# Fitting a helical minibinder to a DUF1844 domain

The site on this bacterial DUF1844 domain-containing protein poses a problem of mixed chemistry. Its helices present methionine, leucine and alanine side by side with glutamate, asparagine and serine. A binder has to cover the greasy parts while leaving the polar groups with partners, whether protein or water.

Target sequence: MPQGVDLEDLTPEERTRVEEAAREMAQVREQIASVPASEVIANHLMGFYELTAIHLSQDPPNLAEASVAIDAMRAVVEGLQGRLGNNEPTLVQALSQLQLAFVQLTDEHRGGNEAGARQAASARSDDDNPWTA

Starting design, a 93-residue minibinder: SSTRLLIIFRLAFLFLFTAFSNAAKSASEEGVETAEELHTAFSERLEALHDRFESNPDLTPEERREIIEEAAFLARLFFRFMQEIQREEEEEE

A model of the two together, with the target as the first chain:
Amino acid sequence: MPQGVDLEDLTPEERTRVEEAAREMAQVREQIASVPASEVIANHLMGFYELTAIHLSQDPPNLAEASVAIDAMRAVVEGLQGRLGNNEPTLVQALSQLQLAFVQLTDEHRGGNEAGARQAASARSDDDNPWTA
Amino acid sequence: SSTRLLIIFRLAFLFLFTAFSNAAKSASEEGVETAEELHTAFSERLEALHDRFESNPDLTPEERREIIEEAAFLARLFFRFMQEIQREEEEEE
Repeated sequence: MPQGVDLEDLTPEERTRVEEAAREMAQVREQIASVPASEVIANHLMGFYELTAIHLSQDPPNLAEASVAIDAMRAVVEGLQGRLGNNEPTLVQALSQLQLAFVQLTDEHRGGNEAGARQAASARSDDDNPWTA
Repeated sequence: SSTRLLIIFRLAFLFLFTAFSNAAKSASEEGVETAEELHTAFSERLEALHDRFESNPDLTPEERREIIEEAAFLARLFFRFMQEIQREEEEEE
């Protein structure tokens, strides 16, 4: 129900529209409640995948911002380890593939630019890279 | 810079296969058939994007960005379909 609306003050047509909207909102809430949070979060992680691709597609590639998106995806995958549901292996592999692509692009800069080593270190915020061990 | 964009296409193709393979492990025969049909359709679309990129070396930076954004969107959309196939199988069980 919209806040502050009294049904007695509405025309029959207005009341029907309000009641239909309320029913639709209740259906949406029931649908959300029936979907595990991990499934919704997995879809959001694919948003970070898209964001990475967007930054890598710039000319020159925006490696600093791409690494932020990769690090966000990694933080959630690691923080929810064992809790991302049936799609966890897919998301882990997607993250691995993004990290590999980032390293490959950094190596291309290193081949033509000695500063590339600094970028690679920044892109790996931890001392361990779970994808290379 | 074209090497960078080829890497992104390889990521998208591999992701489609990975998401399909994961969904197929838990799906019924009907679910696997649906997932296979979707994987084929999305792979064909992704191939068309790749061919457009490869056959037009004079694309503007904006056009190249749009192609890559569509490729990434296809990967996310395919993932959503694989989630739906898996959810429908769980409801039937």

The binder meets the target with its first and third helices. Each step makes one swap in the current lead and is compared with that lead. All structures and binding effects here come from computation, and none has been measured.

## Step 1: N22L

Binder Asn22, on helix 1, hydrogen-bonds to the target's Thr90 and to the backbone of Asn86. Replacing it with leucine is predicted to weaken binding greatly, and the variant has no reliable docked position. Leucine is similar in size but its side chain cannot form hydrogen bonds, so the likely cost is polar target groups left unpartnered.

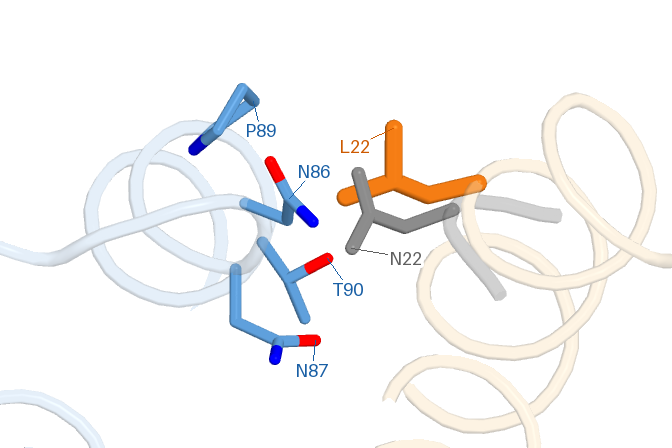
N22L beside target Asn86, Asn87, Pro89 and Thr90, with the old side chain in gray, the new one in orange and target residues in blue. These views use one predicted model apiece and draw its polar contacts as dashes; only those that persist from model to model count as bonds in the text.

## Step 2: R87L

On helix 3, binder Arg87 makes a salt bridge with target Glu39. The R87L variant is thought to bind about as well, so the lead keeps its arginine. Leu87 makes no lasting contact, while binder Gln83 gains a hydrogen bond to Glu39. That may compensate, or the bridge may simply be worth little at the edge of the site.

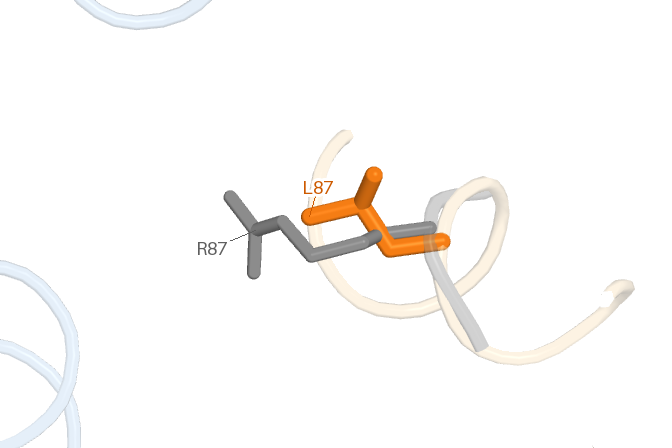
R87L, with the old binder laid onto the new pose and no target residue near enough to draw.

## Step 3: A12K

Binder Ala12, on helix 1, only grazes target Tyr49. Think of A12K as a large downgrade to predicted binding, with no convincing model of the complex. I suspect there is room here for a methyl group but not for a long, charged chain.

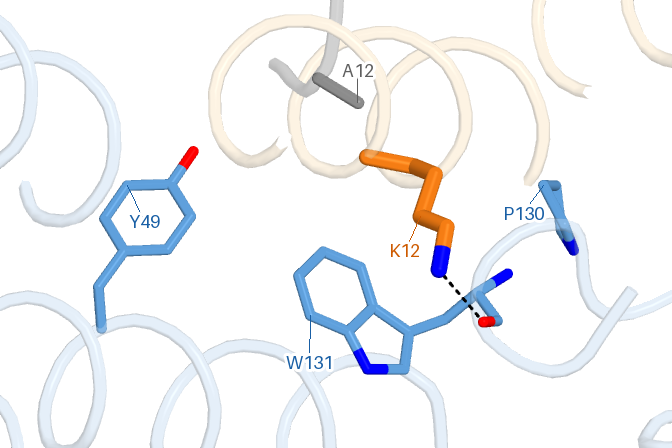
A12K with target Tyr49, Pro130 and Trp131.

## Step 4: R76L

Binder Arg76, on helix 3, hydrogen-bonds to target Asn43, including its backbone, and forms a salt bridge with Glu50. It also lies against both residues, along with Met46 and Gly47. With R76L, modelled binding gets worse. Leucine holds on only to Met46; elsewhere, binder Thr18 gains a hydrogen bond to target Gln97 and binder Leu5 leaves target Ser57. Arginine probably suits this spot because its stem covers nonpolar surface while its tip serves the polar neighbours.

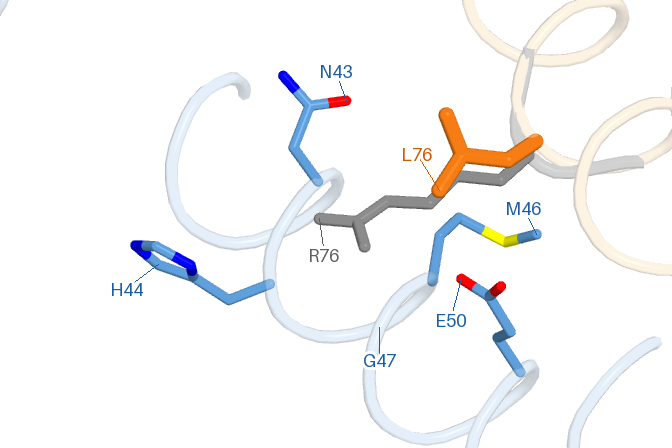
R76L among target Asn43, His44, Met46, Gly47 and Glu50.

## Step 5: F79A

Binder Phe79, on helix 3, nestles among target Ala42, Met46, Asn87, Thr90 and Leu91. The calculations indicate that F79A disfavors complex formation, and they settle on no dependable pose. Removing the ring presumably leaves this largely nonpolar hollow unfilled.

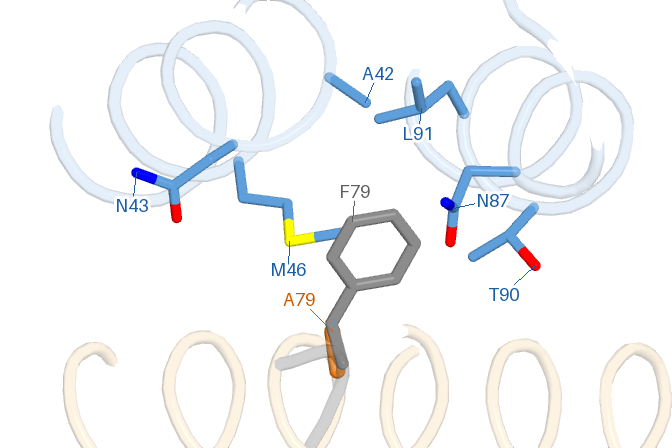
F79A with target Ala42, Asn43, Met46, Asn87, Thr90 and Leu91.

## Step 6: A72L

Binder Ala72, on helix 3, rests against target Glu50. The expected effect of A72L on affinity is beneficial, and the variant becomes the current lead. Leu72 keeps Glu50 and reaches Ala53, probably filling space that alanine left open.

The interface also adjusts elsewhere. Binder Asn22 picks up target Pro89, while binder Ile8, Ile68 and Glu69 lose their packing on target Leu56, Ser57 and Ile54, respectively.

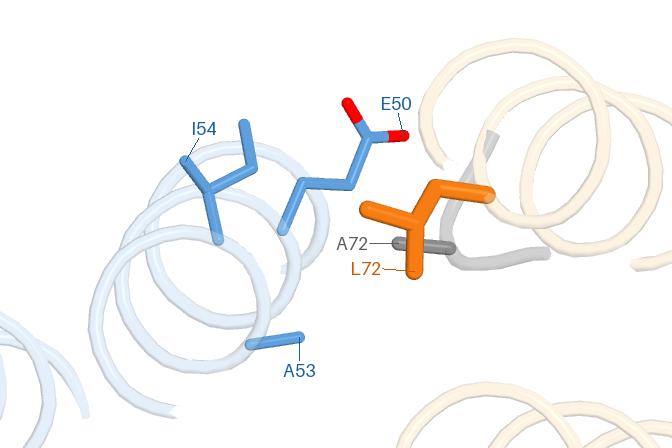
A72L against target Glu50, Ala53 and Ile54.

## Step 7: P61Y

The binder's Pro61, in helix 3, has no persistent contact with the target. Putting tyrosine there is predicted to weaken binding sharply, and no trustworthy pose emerges. Lost contacts cannot explain this. Proline may help set the start of the helix, or the bulky ring may disturb docking.

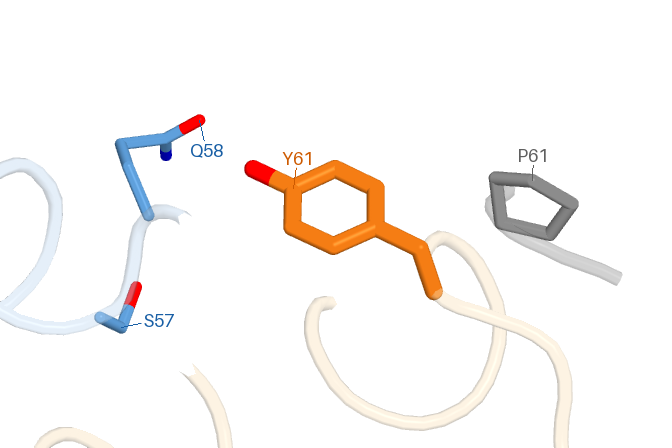
P61Y near target Ser57 and Gln58, with the variant laid onto the earlier design's pose.

## Step 8: S26I

Binder Ser26, on helix 1, makes no steady contact with the target either. S26I is thought to leave the binder far less able to bind, and its placement on the target is uncertain. The contacts offer no explanation, though a branched, greasy residue might upset the binder's own packing.

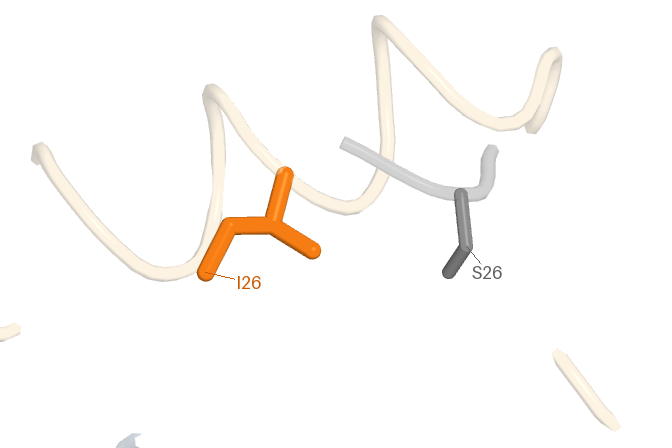
S26I, with the variant laid onto the earlier design's pose and no target residue within drawing range.

## Step 9: R65Q

Binder Arg65 sits on helix 3 without a regular partner on the target. R65Q amounts to a large upgrade in predicted binding, and it joins A72L in the current lead. Gln65 hydrogen-bonds to target Ser57, and its shorter, neutral side chain plausibly fits that hydroxyl better.

The benefit may be spread more widely, since binder Arg4 gains a hydrogen bond to the backbone of target Leu56, and binder Thr18 gains one to Gln97. Meanwhile, binder Ile8 leaves Ser57, and binder Asn22 lets go of Pro89 and the Asn86 backbone.

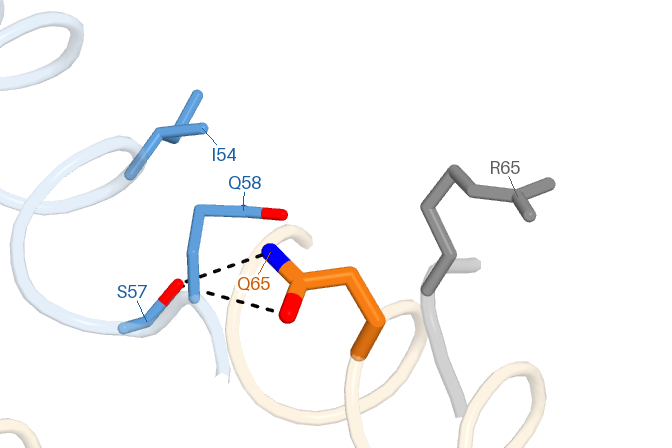
R65Q with target Ile54, Ser57 and Gln58.

## Step 10: I7Q

Binder Ile7, on helix 1, lies on target Ala101 and Leu105. When it becomes glutamine, computed binding gets worse. Gln7 merely brushes Leu105, and added packing of binder Arg4 on Ser57 and binder Asn22 on Pro89 does not make up the difference. An amide is probably a poor cover for this hydrocarbon patch.

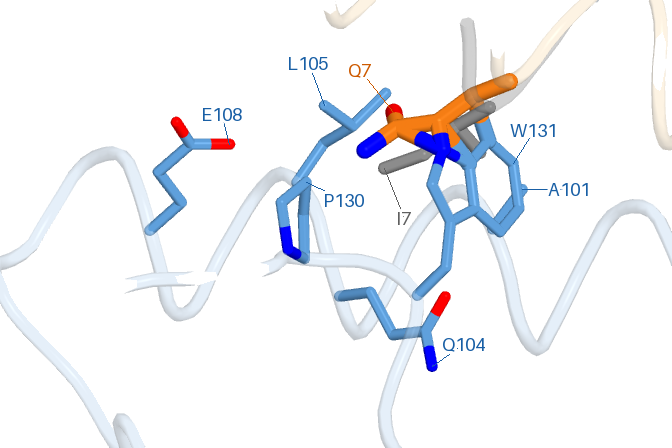
I7Q with target Ala101, Gln104, Leu105, Glu108, Pro130 and Trp131.

## Step 11: P61Y with Gln65 present

Binder Pro61 still has no lasting target contact in the current lead. In this background, the calculations indicate that P61Y strongly disfavors the complex. This time there is a pose to inspect, and Tyr61 hydrogen-bonds to target Gln58. Binder Leu11, Asn22 and Arg87 also gain contacts, but Arg4 loses its bond to the target's Leu56 backbone.

Tyrosine fares badly in both backgrounds, which is consistent with a structural role for the proline. New contacts alone do not guarantee a better prediction.

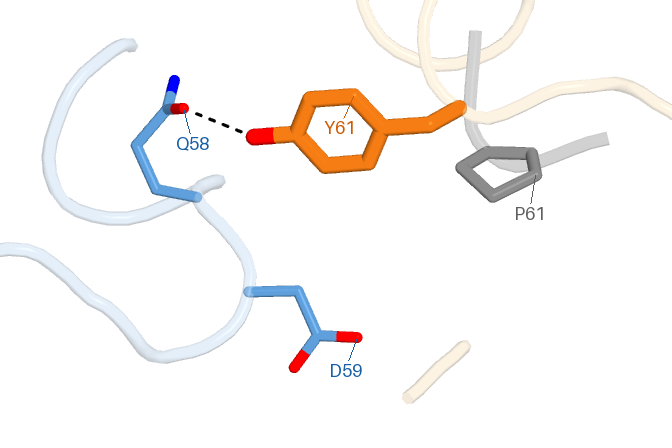
P61Y beside target Gln58 and Asp59.

## Step 12: F15L

Binder Phe15, on helix 1, spans target Met46, Thr90 and Ala94. Essentially no effect on affinity is expected from F15L, and the lead keeps phenylalanine. Leu15 retains only Met46. Binder Arg4, Leu11 and Asn22 gain contacts, while binder Thr18 loses its bond to Gln97 and Leu72 comes off Glu50. These shifts may cancel, or covering Met46 may be most of this position's job.

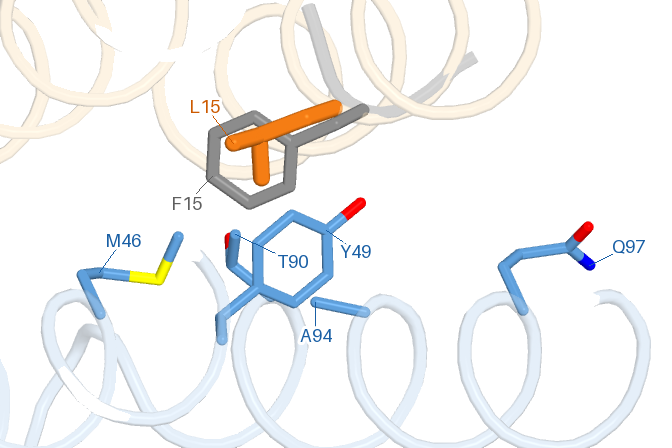
F15L with target Met46, Tyr49, Thr90, Ala94 and Gln97.

## Step 13: F79I

Binder Phe79 still occupies the hollow lined by target Ala42, Met46, Asn87, Thr90 and Leu91. Isoleucine in its place is predicted to weaken binding greatly. Ile79 reaches only Met46, and although binder Ile8, Phe15 and Arg76 add some packing, Arg4 loses its bond to target Leu56. Taken with F79A, this suggests that hydrophobicity is not enough and that the hollow needs the ring's reach and flat shape.

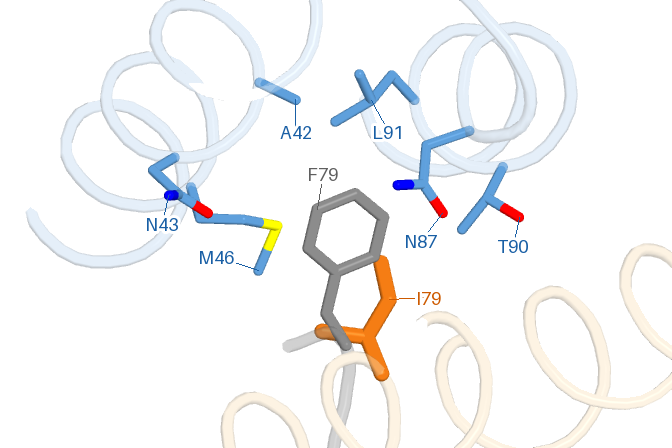
F79I among target Ala42, Asn43, Met46, Asn87, Thr90 and Leu91.

## Step 14: L72V

Binder Leu72 packs against target Glu50 and Ala53. The L72V variant is thought to be much less able to bind. Valine touches the same residues, so the local contacts do not explain the drop. Farther away, binder Arg4 loses its bonds to the backbones of target Leu56 and Gln58, while binder Asn22, Gln65 and Ile68 gain contacts.

Leucine has now outdone both alanine and valine, perhaps because its extra length sets a better spacing between the proteins. Valine's branching next to the backbone also suits a helix less well.

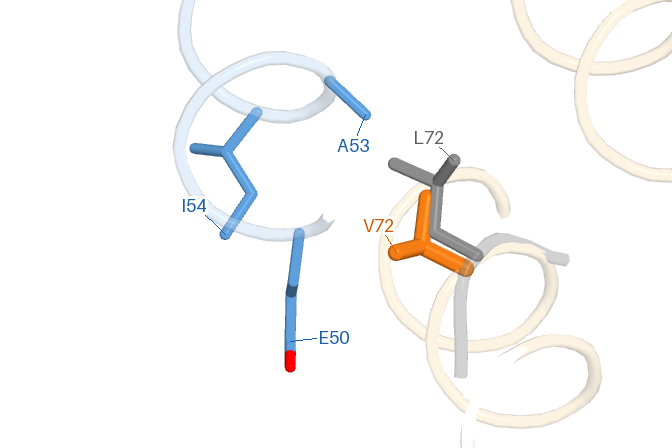
L72V against target Glu50, Ala53 and Ile54.

## Step 15: A19Q

Binder Ala19, on helix 1, is only just in touch with target Thr90. Think of A19Q as a steep downgrade to modelled binding. Gln19 does pack on Thr90, and binder Ile8 and Phe15 gain contacts with Ser57 and Tyr49, but the bond from binder Arg4 to Leu56 goes. The larger side chain may act as a wedge that shifts helix 1.

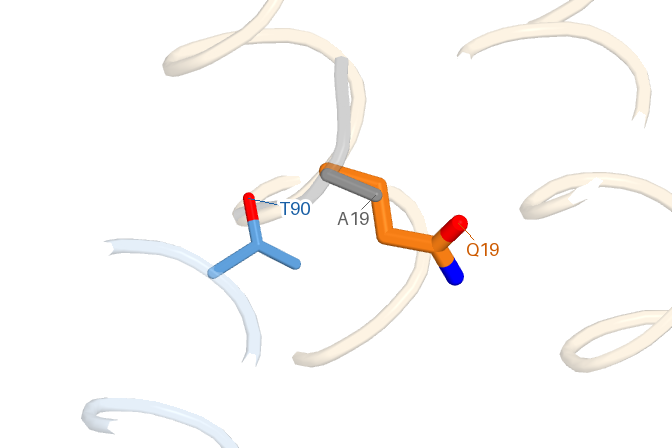
A19Q next to target Thr90.

## Step 16: L14K

Binder Leu14, on helix 1, leans on target Gln97. With L14K, predicted binding gets much worse. Lysine still lies against Gln97, and the only contact lost is that same bond between binder Arg4 and target Leu56. The contacts say little about why, but bringing a charge against the interface may carry a desolvation cost.

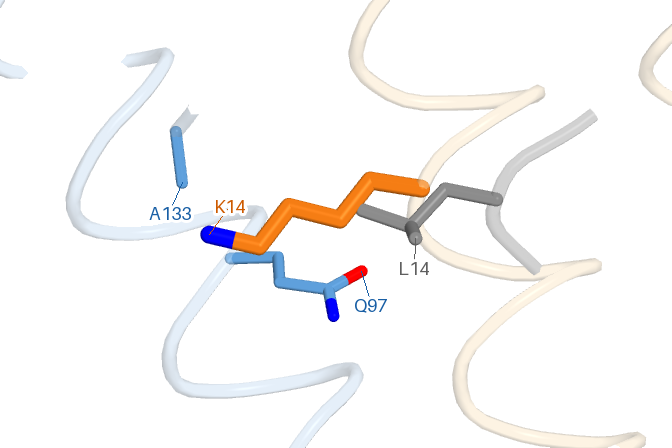
L14K with target Gln97 and Ala133.

## Step 17: L11F

Binder Leu11, on helix 1, fits among target Tyr49, Gln97, Leu98 and Ala101. The calculations indicate that L11F strongly disfavors complex formation. Phe11 keeps Gln97 and Ala101 but loses Tyr49 and Leu98. Binder Asn22 regains Pro89 and the Asn86 backbone, while Arg4 again loses its bond to Leu56. The rigid ring is probably too large to seat where leucine does.

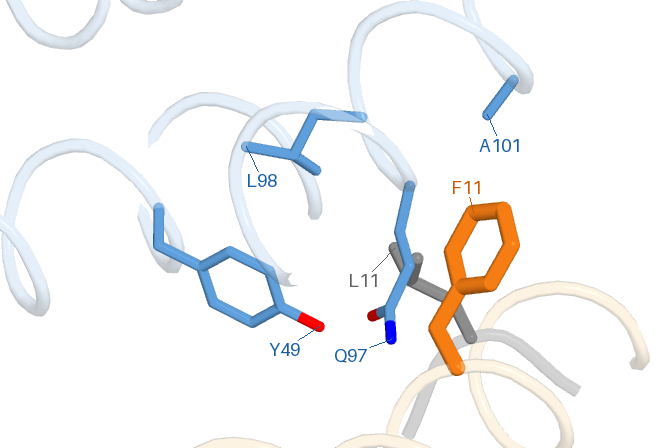
L11F among target Tyr49, Gln97, Leu98 and Ala101.

## The resulting design

The best design overall is R65Q/A72L. It is predicted to bind far better than the starting design, and its interface is modelled with confidence.

Final sequence: SSTRLLIIFRLAFLFLFTAFSNAAKSASEEGVETAEELHTAFSERLEALHDRFESNPDLTPEERQEIIEEALFLARLFFRFMQEIQREEEEEE

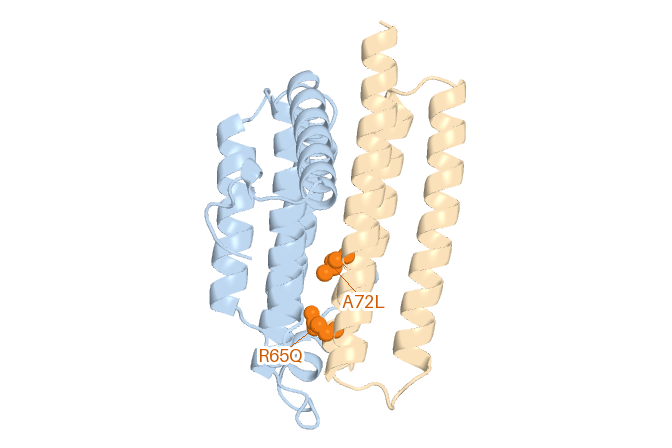
The whole final complex, with the target in pale blue, the binder in pale orange and the side chains changed by R65Q/A72L as orange spheres.

## What this target wants from a binder

The predictions favor nonpolar side chains matched closely to the shape of each patch. On binder helix 3, that means phenylalanine at 79 for the hollow by target Met46 and Leu91, and leucine at 72 over Glu50 and Ala53. On helix 1, it means isoleucine at 7 against target Ala101 and Leu105, leucine at 11 against Tyr49 and Leu98, and leucine at 14 on Gln97. Binder position 15 accepts either phenylalanine or leucine.

Around that core, the models favor well-placed polar groups: binder Asn22 for target Thr90, Gln65 for Ser57, and Arg76 for Asn43 and Glu50. Binder Arg4 bonds to the target backbone from Leu56 to Gln58 and forms a salt bridge with Asp59. It is never swapped, so its importance is inferred, but loss of its Leu56 bond accompanies many of the large predicted setbacks. The salt bridge from binder Arg87 to target Glu39 looks dispensable.

The predictions argue against long side chains in place of binder Ala12 and Ala19, polar or charged replacements at 7 and 14, a ring at 11, and smaller residues at 72 and 79. They also favor keeping binder Ser26 and Pro61, where bulkier replacements fare badly even though neither original residue steadily touches the target.